Scientist: What is the target?

Colleague: It is MymaA.19257.a.B3, a Mycobacterium protein, or possibly one domain of it. The site spans helices and neighbouring loops, mixing charged and hydrophobic side chains.

Scientist: The binder is a nanobody, and both chains are numbered sequentially, without an antibody scheme.

Target: MAHHHHHHKLGERVSRTEMTDVTPAQLGETKVRVLNASGRGGQAADVAGALKDLGFTQPTAANDPVYADTRLDCQGQIRFGTAGQATAAAVWLVAPCTELFNDGRADDSVDLVLGTDFTTLAHNDDIDAVLSSLRPGATQPPDPTLIAKIHASSC

Starting nanobody: QVQLQESGGGLVQPGGSLRLSCAASGRLSLFSILGWFRQAPGKGREFVASISLANGRADYTDSVKGRFTISRDNAKNTMYLQMNNLKPEDTATYYCAREKGISRSRSEADYGHWGQGTQVTVSS

In silico complex, binder last:
Amino acid sequence: MAHHHHHHKLGERVSRTEMTDVTPAQLGETKVRVLNASGRGGQAADVAGALKDLGFTQPTAANDPVYADTRLDCQGQIRFGTAGQATAAAVWLVAPCTELFNDGRADDSVDLVLGTDFTTLAHNDDIDAVLSSLRPGATQPPDPTLIAKIHASSC
Amino acid sequence: QVQLQESGGGLVQPGGSLRLSCAASGRLSLFSILGWFRQAPGKGREFVASISLANGRADYTDSVKGRFTISRDNAKNTMYLQMNNLKPEDTATYYCAREKGISRSRSEADYGHWGQGTQVTVSS
């Protein structure tokens, strides 16, 4: 996987195995910011709109201050602190080829950072089924077998 | 597989109103984005409006904002376009379609399952 030269500013990489075991947050209880590091104007706002359509709470968009002078040459990153790991797990369902970083922030906010290789949020029947379990009125908890299947595919 | 069929077009005077319907047969995901496009004779197909079936959030091209309202009735598997204060420049064949993804694209290349179209003519 490609990743940016600013690794030390981002905190510690979180393994996919560890993150697969985290139960994703309810979508209406999320705090997500989409950050543009791709160089394509308007992309972060478009992705924030797509997250809102899926049920994430009022996602926002901005340019990434970490990659202000350069571009992130990968799919993207999810940055969070331990308090936000459930929200990060929910974002990771729809951006499964991003890198995961615990940057030590104290709050439960999560940044989805778009790299040059990012095209669109992932969307398929398995992802839709897990997302449906994270919305108001869901009758079943999120299925850990589906979560594992979503993250078993190569990136 | 989903199939879409438009209806409700017609001839109307400027300032008039029409309501278009887009009936879906087959299964639509709760997270589908449905859209309306229009094509005037000799021109390309242009984006008019789109709606999320999950939450009803709508997007409109600037020239129809405030005059057109997109809505959906998930129980009837139908999307609507209410067109008020119609102008001659709204004359076109109107098509409904489903976005292939969930990015809220306004590009016709990112939509599929196109209906056959319904004609709207605004003429004094």
């Amino acid at each position: 996987m490609a990743h940016h030269h600013h690794h030390h500013k981002l905190g510690e990489r979180v393994s996919r195995t560890e993150m697969t075991d985290v139960t994703p947050a309810q979508l209406g209880e999320t705090k997500v910011r989409v950050l543009n590091a791709s160089g394509r104007g308007g992309q972060a706002a478009d992705v924030a709109g797509a997250l809102k359509d899926l049920g994430f709470t009022q996602p926002t968009a901005a340019n990434d201050p970490v990659y202000a002078d350069t571009r992130l040459d990968c799919q993207g990153q999810i940055r969070f602190g331990t308090a936000g790991q459930a929200t990060a797990a929910a974002v990771w369902l729809v951006a499964p080829c991003t890198e995961l970083f615990n940057d030590g922030r104290a709050d439960d906010s999560v940044d989805l950072v778009l790299g040059t290789d990012f095209t669109t949020l992932a969307h398929n029947d398995d992802i839709d089924a897990v997302l449906s379990s994270l919305r108001p009125g869901a009758t079943q908890p999120p299925d850990p077998t589906l979560i594992a299947k979503i993250h078993a595919s190569s990136c | 597989q989903v199939q879409l069929q438009e209806s409700g077009g017609g001839l109307v005077q400027p300032g008039g109103s029409l309501r278009l319907s887009c009936a879906a047969s087959g299964r639509l995901s709760l997270f589908s984005i449905l859209g309306w496009f229009r094509q005037a004779p000799g021109k390309g197909r242009e984006f008019v409006a789109s709606i999320s079936l999950a939450n009803g959030r709508a997007d409109y091209t600037d020239s129809v904002k405030g005059r057109f309202t997109i809505s959906r009735d998930n129980a009837k598997n139908t999307m609507y376009l209410q067109m008020n204060n119609l102008k001659p420049e709204d004359t076109a064949t109107y098509y409904c379609a489903r976005e292939k993804g969930i990015s809220r694209s306004r590009s016709e290349a990112d939509y599929g399952h196109w209906g056959q179209g319904t004609q709207v003519t605004v003429s004094s």

How do they meet?

Colleague: All structures and outcomes here are computed, with each sequence change's effect inferred from predictions rather than measured. The nanobody's CDR1 lies against the target's Leu54, Asp128, Leu131 and Arg135. CDR2 meets target Gly49, Lys52 and Asp53, while CDR3 reaches Asp53, Leu54, Leu121 and His123.

Scientist: Each variant is compared with the incumbent, the best design so far. What does leucine in place of the binder's Arg57 do?

Colleague: It ranks worse. This CDR2 arginine forms a salt bridge with the target's Asp53, hydrogen-bonds to the Gly49 backbone and rests against Lys52. Leucine's side chain cannot supply those polar bonds, which may explain why the variant has no reliable pose.

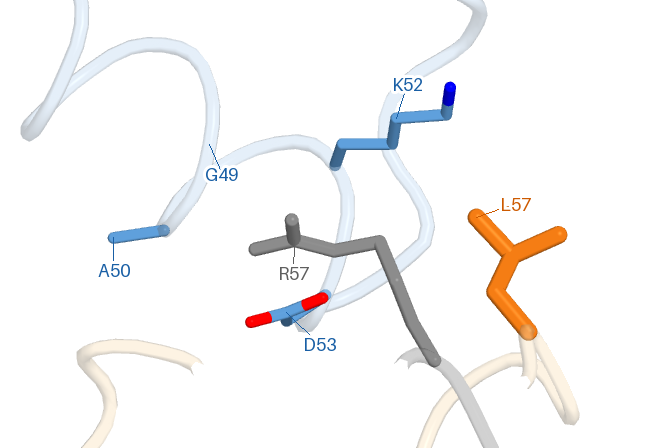
Leucine (orange) in place of Arg57 (gray), with the target's Gly49, Lys52 and Asp53 in blue. Each close-up shows one of several predicted models, with close polar atoms joined by dashes; a bond that most other predictions lack is treated as absent in the text.

Scientist: And in CDR3, leucine in place of Ile102 with lysine in place of Arg104?

Colleague: The pair scores far below the incumbent, and its placement is uncertain. Ile102 packs against the target's Leu54, Leu121 and His123, while Arg104 pairs with Asp53. Both substitutions look conservative, and this variant cannot separate them.

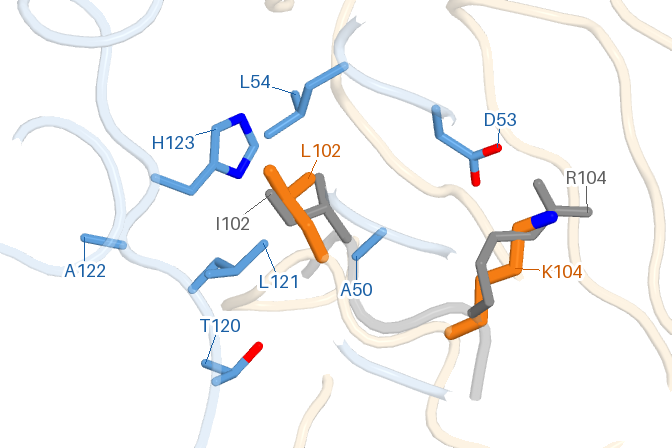
Leucine in place of Ile102 and lysine in place of Arg104, near target Asp53, Leu54, Leu121 and His123.

Scientist: What about lysine in place of Arg104 alone?

Colleague: That is predicted to destabilize the complex greatly, again leaving no dependable pose. Charge is preserved, so the target's Asp53 probably needs arginine's reach or its flat, hydrogen-bonding guanidinium group. The leucine's effect remains unknown.

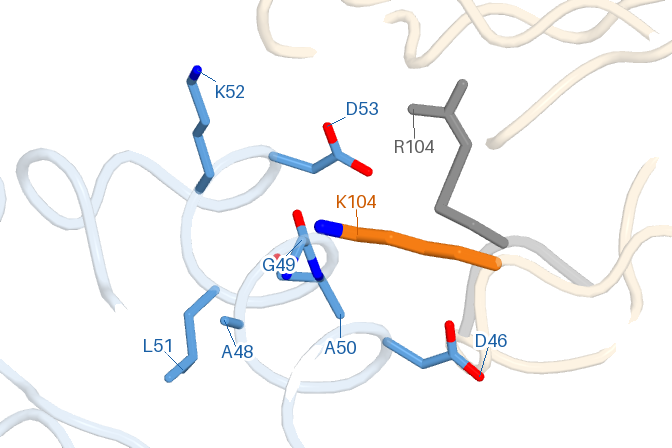
Lysine in place of Arg104, laid onto the incumbent's pose near target Asp53.

Scientist: Suppose we take tyrosine in place of Ile102.

Colleague: It ranks better and becomes the incumbent. Tyrosine keeps the packing on target Leu54 and His123, gives up Leu121 and adds a hydrogen bond to Asp128. A ring with a polar tip seems suited to a hydrophobic patch edged by an acid. Elsewhere, the binder's Asn55 shifts its hydrogen bond from target Lys52 to Asp53, and its Lys100 backbone bonds to target His123.

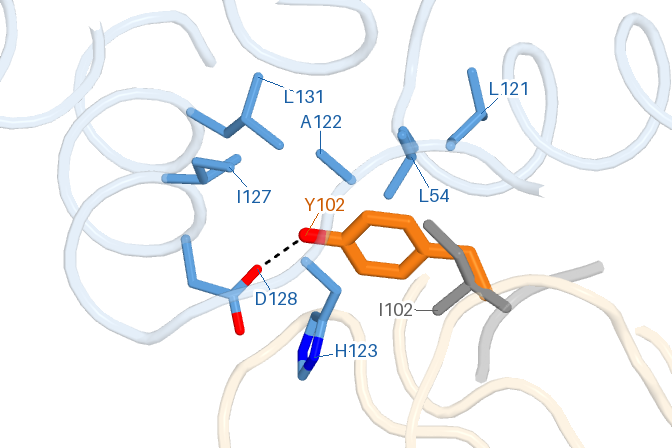
Tyrosine in place of Ile102, among target Leu54, His123 and Asp128.

Scientist: In CDR1, how about methionine in place of Phe31 and arginine in place of Ser32?

Colleague: That variant is far inferior by the score, with no trustworthy pose. Phe31 lies against the target's Leu54, Asp128, Leu131, Ser132 and Arg135, whereas Ser32 has no lasting contact. Losing the ring could matter, but neither substitution is isolated.

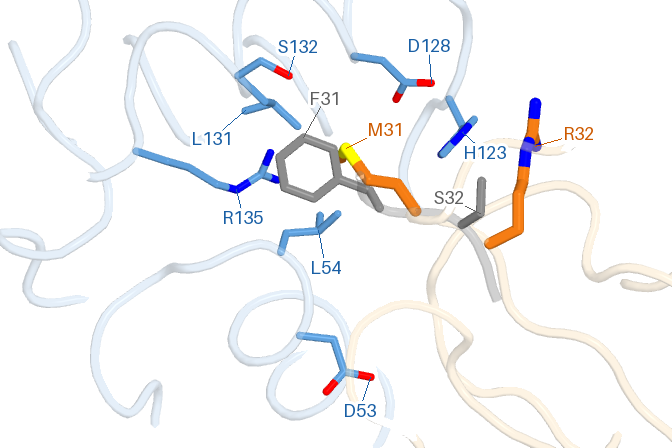
Methionine in place of Phe31 and arginine in place of Ser32, near target Leu54, Asp128 and Leu131.

Scientist: And arginine in place of Ser32 with isoleucine in place of Leu30?

Colleague: This is expected to be a stronger binder, and both substitutions carry forward. Arg32 gains a salt bridge to the target's Asp128 and a hydrogen bond to the Asn124 backbone. Ile30, like the leucine, only grazes target Arg135. The new polar bonds are a plausible cause, though the credit is shared.

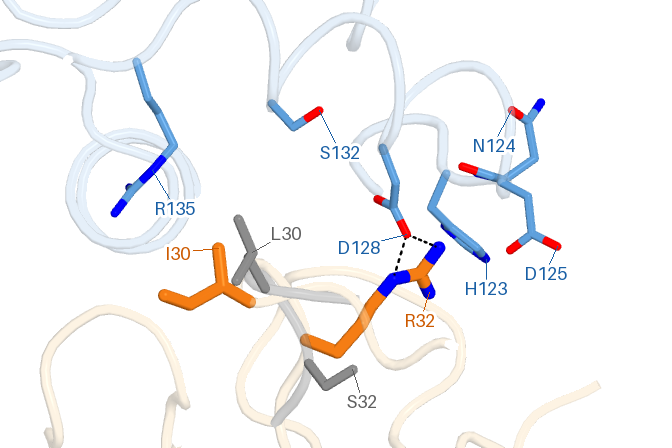
Arginine in place of Ser32 and isoleucine in place of Leu30, near target Asn124, Asp128 and Arg135.

Scientist: What happens with isoleucine in place of Phe31?

Colleague: It ranks far worse, and the binder has no settled position. Isoleucine is hydrophobic too, but short and branched near the backbone, so it may fail to span the target surface from Leu54 and Leu131 to Arg135.

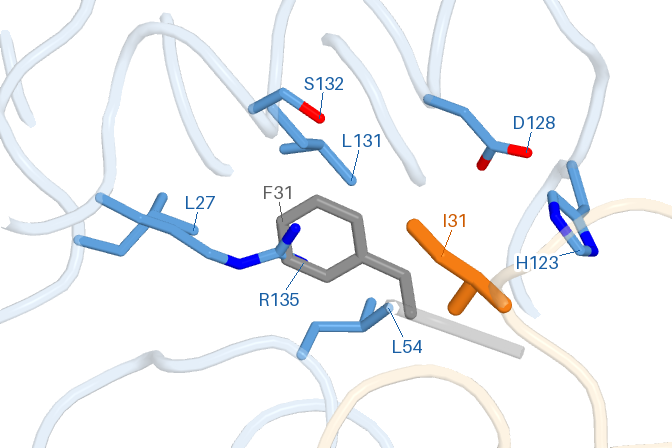
Isoleucine in place of Phe31, facing target Leu54, Leu131 and Arg135.

Scientist: Consider leucine in place of Ser29 and proline in place of Arg32.

Colleague: Together they are predicted to destabilize the complex severely, and no convincing pose emerges. Both original residues contact the target's Asp128. Leucine may crowd that acid, while proline removes the salt bridge and could distort CDR1.

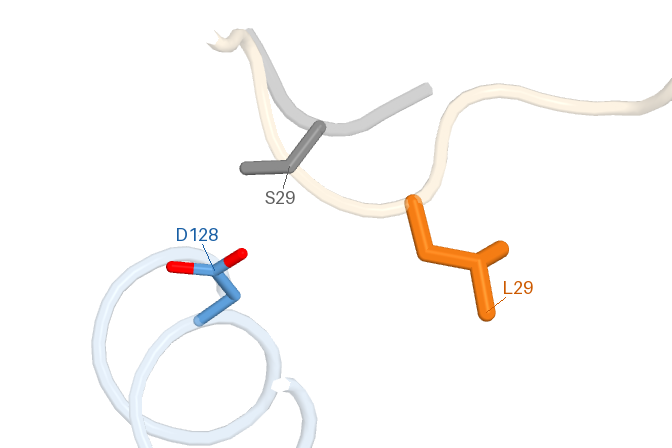
Leucine in place of Ser29, laid onto the incumbent's pose beside target Asp128.

Scientist: How does aspartate in place of Tyr102 fare?

Colleague: It is expected to be a much weaker binder, with an unresolved pose. The ring packs on target Leu54, His123 and Ile127. Aspartate would likely forfeit that packing and bring negative charge toward Asp128, tyrosine's hydrogen-bond partner.

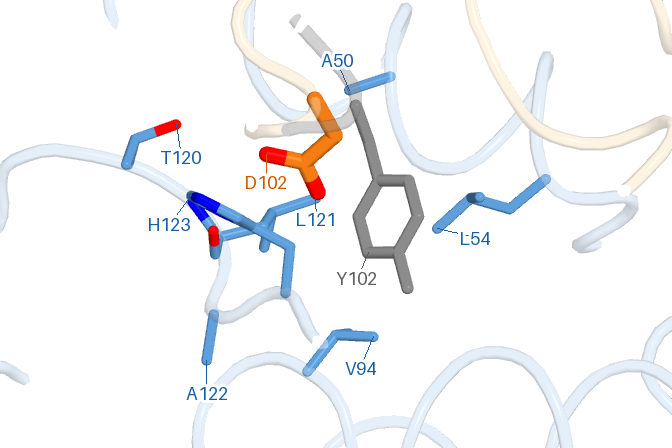
Aspartate in place of Tyr102, laid onto the incumbent's pose near target Leu54 and His123.

Scientist: And alanine in place of Ser52, in CDR2?

Colleague: Alanine scores above the incumbent and is kept. Serine only brushes the target's Asp53, whereas alanine packs against it, and the binder's Phe31 and Tyr102 gain packing on target Asp128. Shedding a hydroxyl with no partner on the target may allow a closer fit.

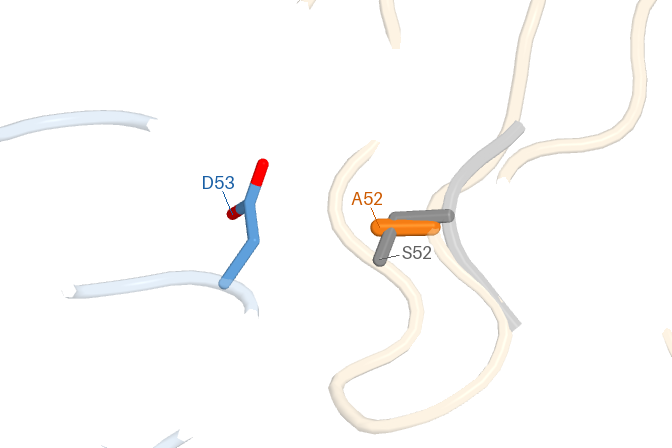
Alanine in place of Ser52, beside target Asp53.

Scientist: What about arginine in place of Ser29 with leucine in place of Asn55?

Colleague: The variant falls far below the incumbent by the score and cannot be placed reliably. Ser29 hydrogen-bonds to the target's Asp128, and Asn55 to Asp53. Leucine cannot keep its bond, and arginine may be too bulky despite its complementary charge.

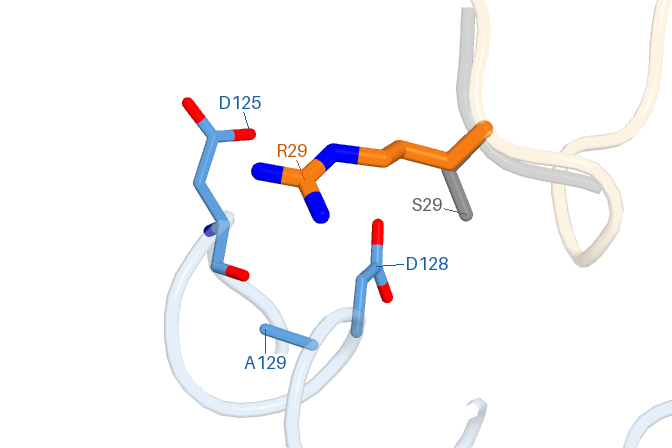
Arginine in place of Ser29, laid onto the incumbent's pose near target Asp125 and Asp128.

Scientist: In CDR3, what does arginine in place of Gly101 do?

Colleague: It ranks much worse. Glycine skims the target's His123, while arginine packs on Thr120. However, the binder's Ser29 packing and Arg32 salt bridge with target Asp128 disappear, and its Asn55 swaps target Asp53 for the Lys52 backbone. The added bulk seems to shift the binder off better contacts.

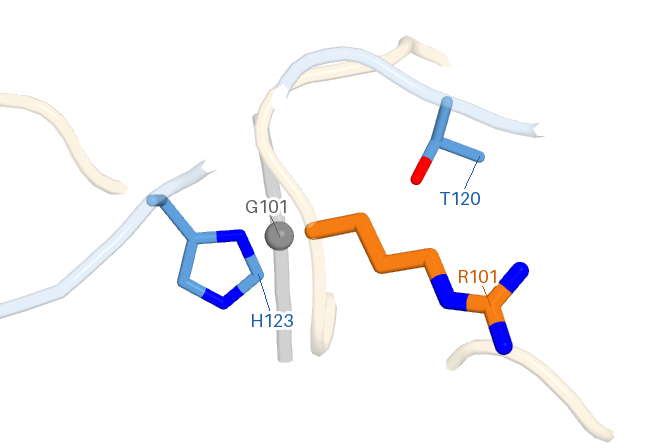
Arginine in place of Gly101, near target Thr120 and His123.

Scientist: And serine in place of Tyr102 with histidine in place of Arg104?

Colleague: That scores far below the incumbent. Serine hardly reaches the target's hydrophobic patch and loses the Asp128 hydrogen bond, while histidine merely brushes Asp53, without a salt bridge. Both side chains appear too short for their partners.

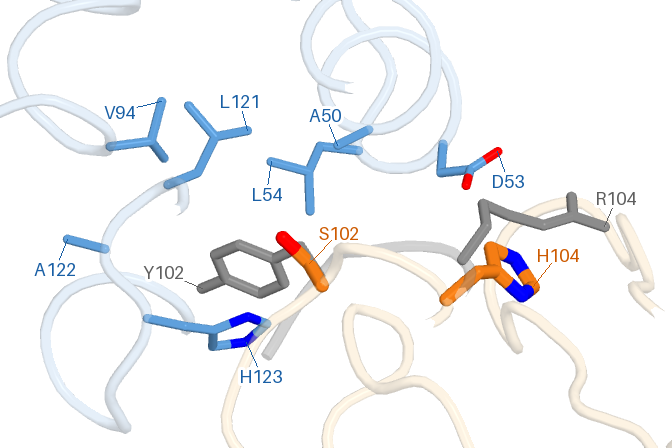
Serine in place of Tyr102 and histidine in place of Arg104, near target Asp53, Leu54 and His123.

Scientist: How about methionine in place of Phe31 with serine in place of Asn55?

Colleague: This variant is superior by the score and becomes the incumbent. Met31 retains most of the ring's contacts, including target Leu54 and Leu131, and its backbone bonds to His123. Ser55 keeps the hydrogen bond to target Asp53 and adds packing. The binder's Arg32 gains a salt bridge to target Asp125, although its Tyr102 loses the bond to Asp128.

Methionine's length and flexibility may let it fit where isoleucine seemingly cannot. The contacts do not explain its earlier poor showing alongside Arg32, but the surrounding sequence now differs.

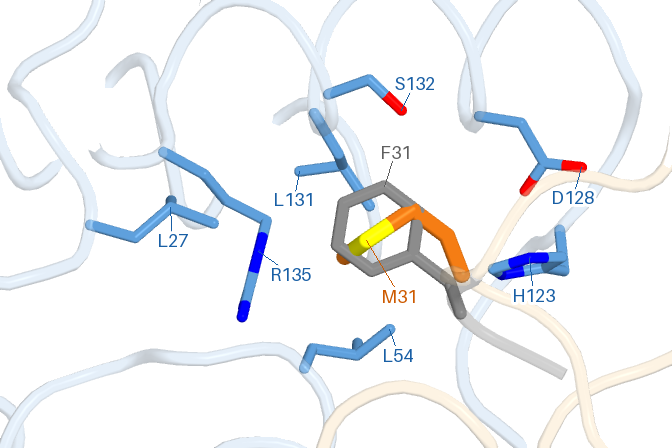
Methionine in place of Phe31, against target Leu54, His123, Leu131 and Arg135.

Scientist: What of isoleucine in place of Leu28 and leucine in place of Gly101?

Colleague: A much weaker binder is predicted, with no credible pose. Leu28, in CDR1, has no persistent target contact, and Gly101 sits just beside the target's His123. Crowding at 101 would fit the arginine result, though Ile28 could contribute.

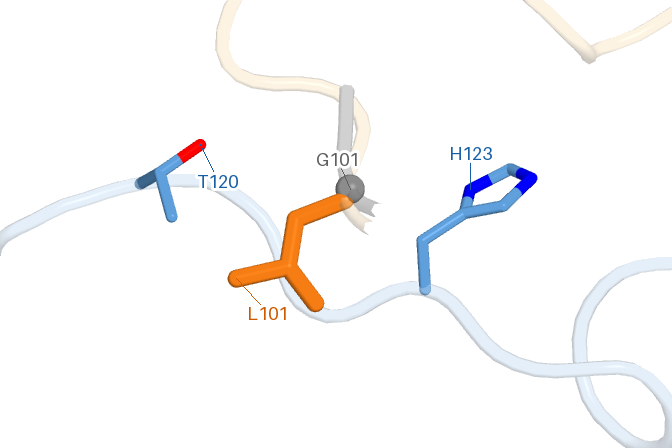
Leucine in place of Gly101, laid onto the incumbent's pose near target Thr120 and His123.

Scientist: And valine in place of the binder's Ala54 with leucine in place of Glu99?

Colleague: The pair is predicted to stabilize the complex, and both are retained. In CDR2, valine turns a glancing contact with the target's Arg135 into packing. Position 99, in CDR3, has no steady target contact either way, so any effect is presumably indirect. The binder's Arg57 regains the target's Gly49 backbone and Lys52, despite the latter's like charge, while its Arg32 loses target Asp125.

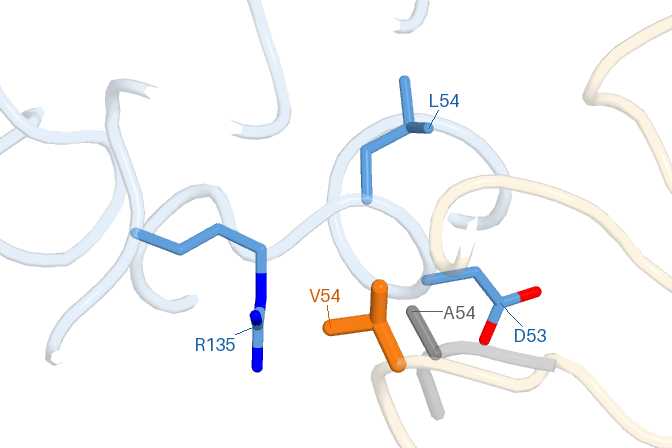
Valine in place of Ala54, near target Asp53 and Arg135.

Scientist: What about tyrosine in place of Ser29 with methionine in place of Tyr102?

Colleague: It ranks far worse, and the pose is indeterminate. In the incumbent, Tyr102 packs on target Leu54, Val94, His123, Ile127 and Leu131 and again hydrogen-bonds to Asp128. Methionine lacks both ring and hydroxyl, while tyrosine at 29 may crowd that same aspartate.

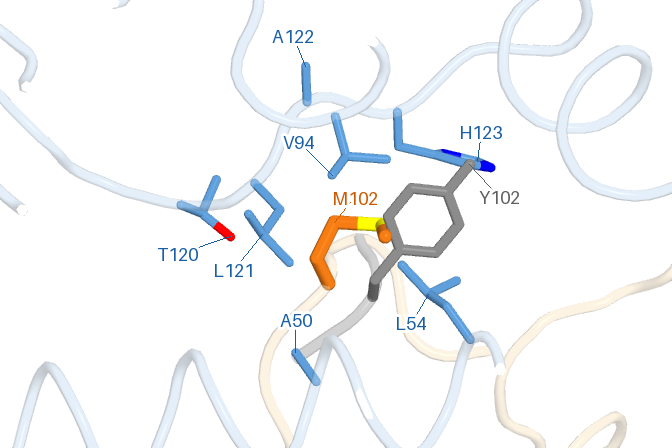
Methionine in place of Tyr102, near target Leu54, Val94 and His123.

Scientist: Which design is best overall?

Colleague: The one carrying Ile30, Met31, Arg32, Ala52, Val54, Ser55, Leu99 and Tyr102. It ranks far better than the start, and its interface is confidently predicted.

Final nanobody: QVQLQESGGGLVQPGGSLRLSCAASGRLSIMRILGWFRQAPGKGREFVASIALVSGRADYTDSVKGRFTISRDNAKNTMYLQMNNLKPEDTATYYCARLKGYSRSRSEADYGHWGQGTQVTVSS

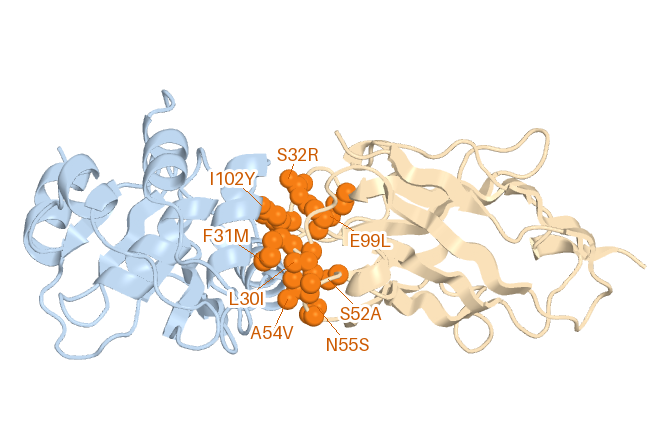
The final complex, with the target pale blue, the binder pale orange and side chains that differ from the start as orange spheres.

Scientist: So what does this target want from a binder?

Colleague: The predictions favor covering a hydrophobic patch while satisfying the acids on either side. Over the target's Leu54 and Leu131, they favor methionine or phenylalanine at binder position 31, and tyrosine at 102, which also reaches Asp128. That acid pairs with the binder's Arg32, with Ser29 alongside. The target's Asp53 is best served by binder arginines at 57 and 104, with small residues at 52 and 55, and its Arg135 offers packing for the binder's Val54.

In the binder, they disfavor isoleucine at 31, leucine at 57, lysine at 104, aspartate at 102 and bulk at 101. Large residues at 29 also look risky, though they appear only in pairs. Matching charge or hydrophobicity seems insufficient here without the reach and shape to fit.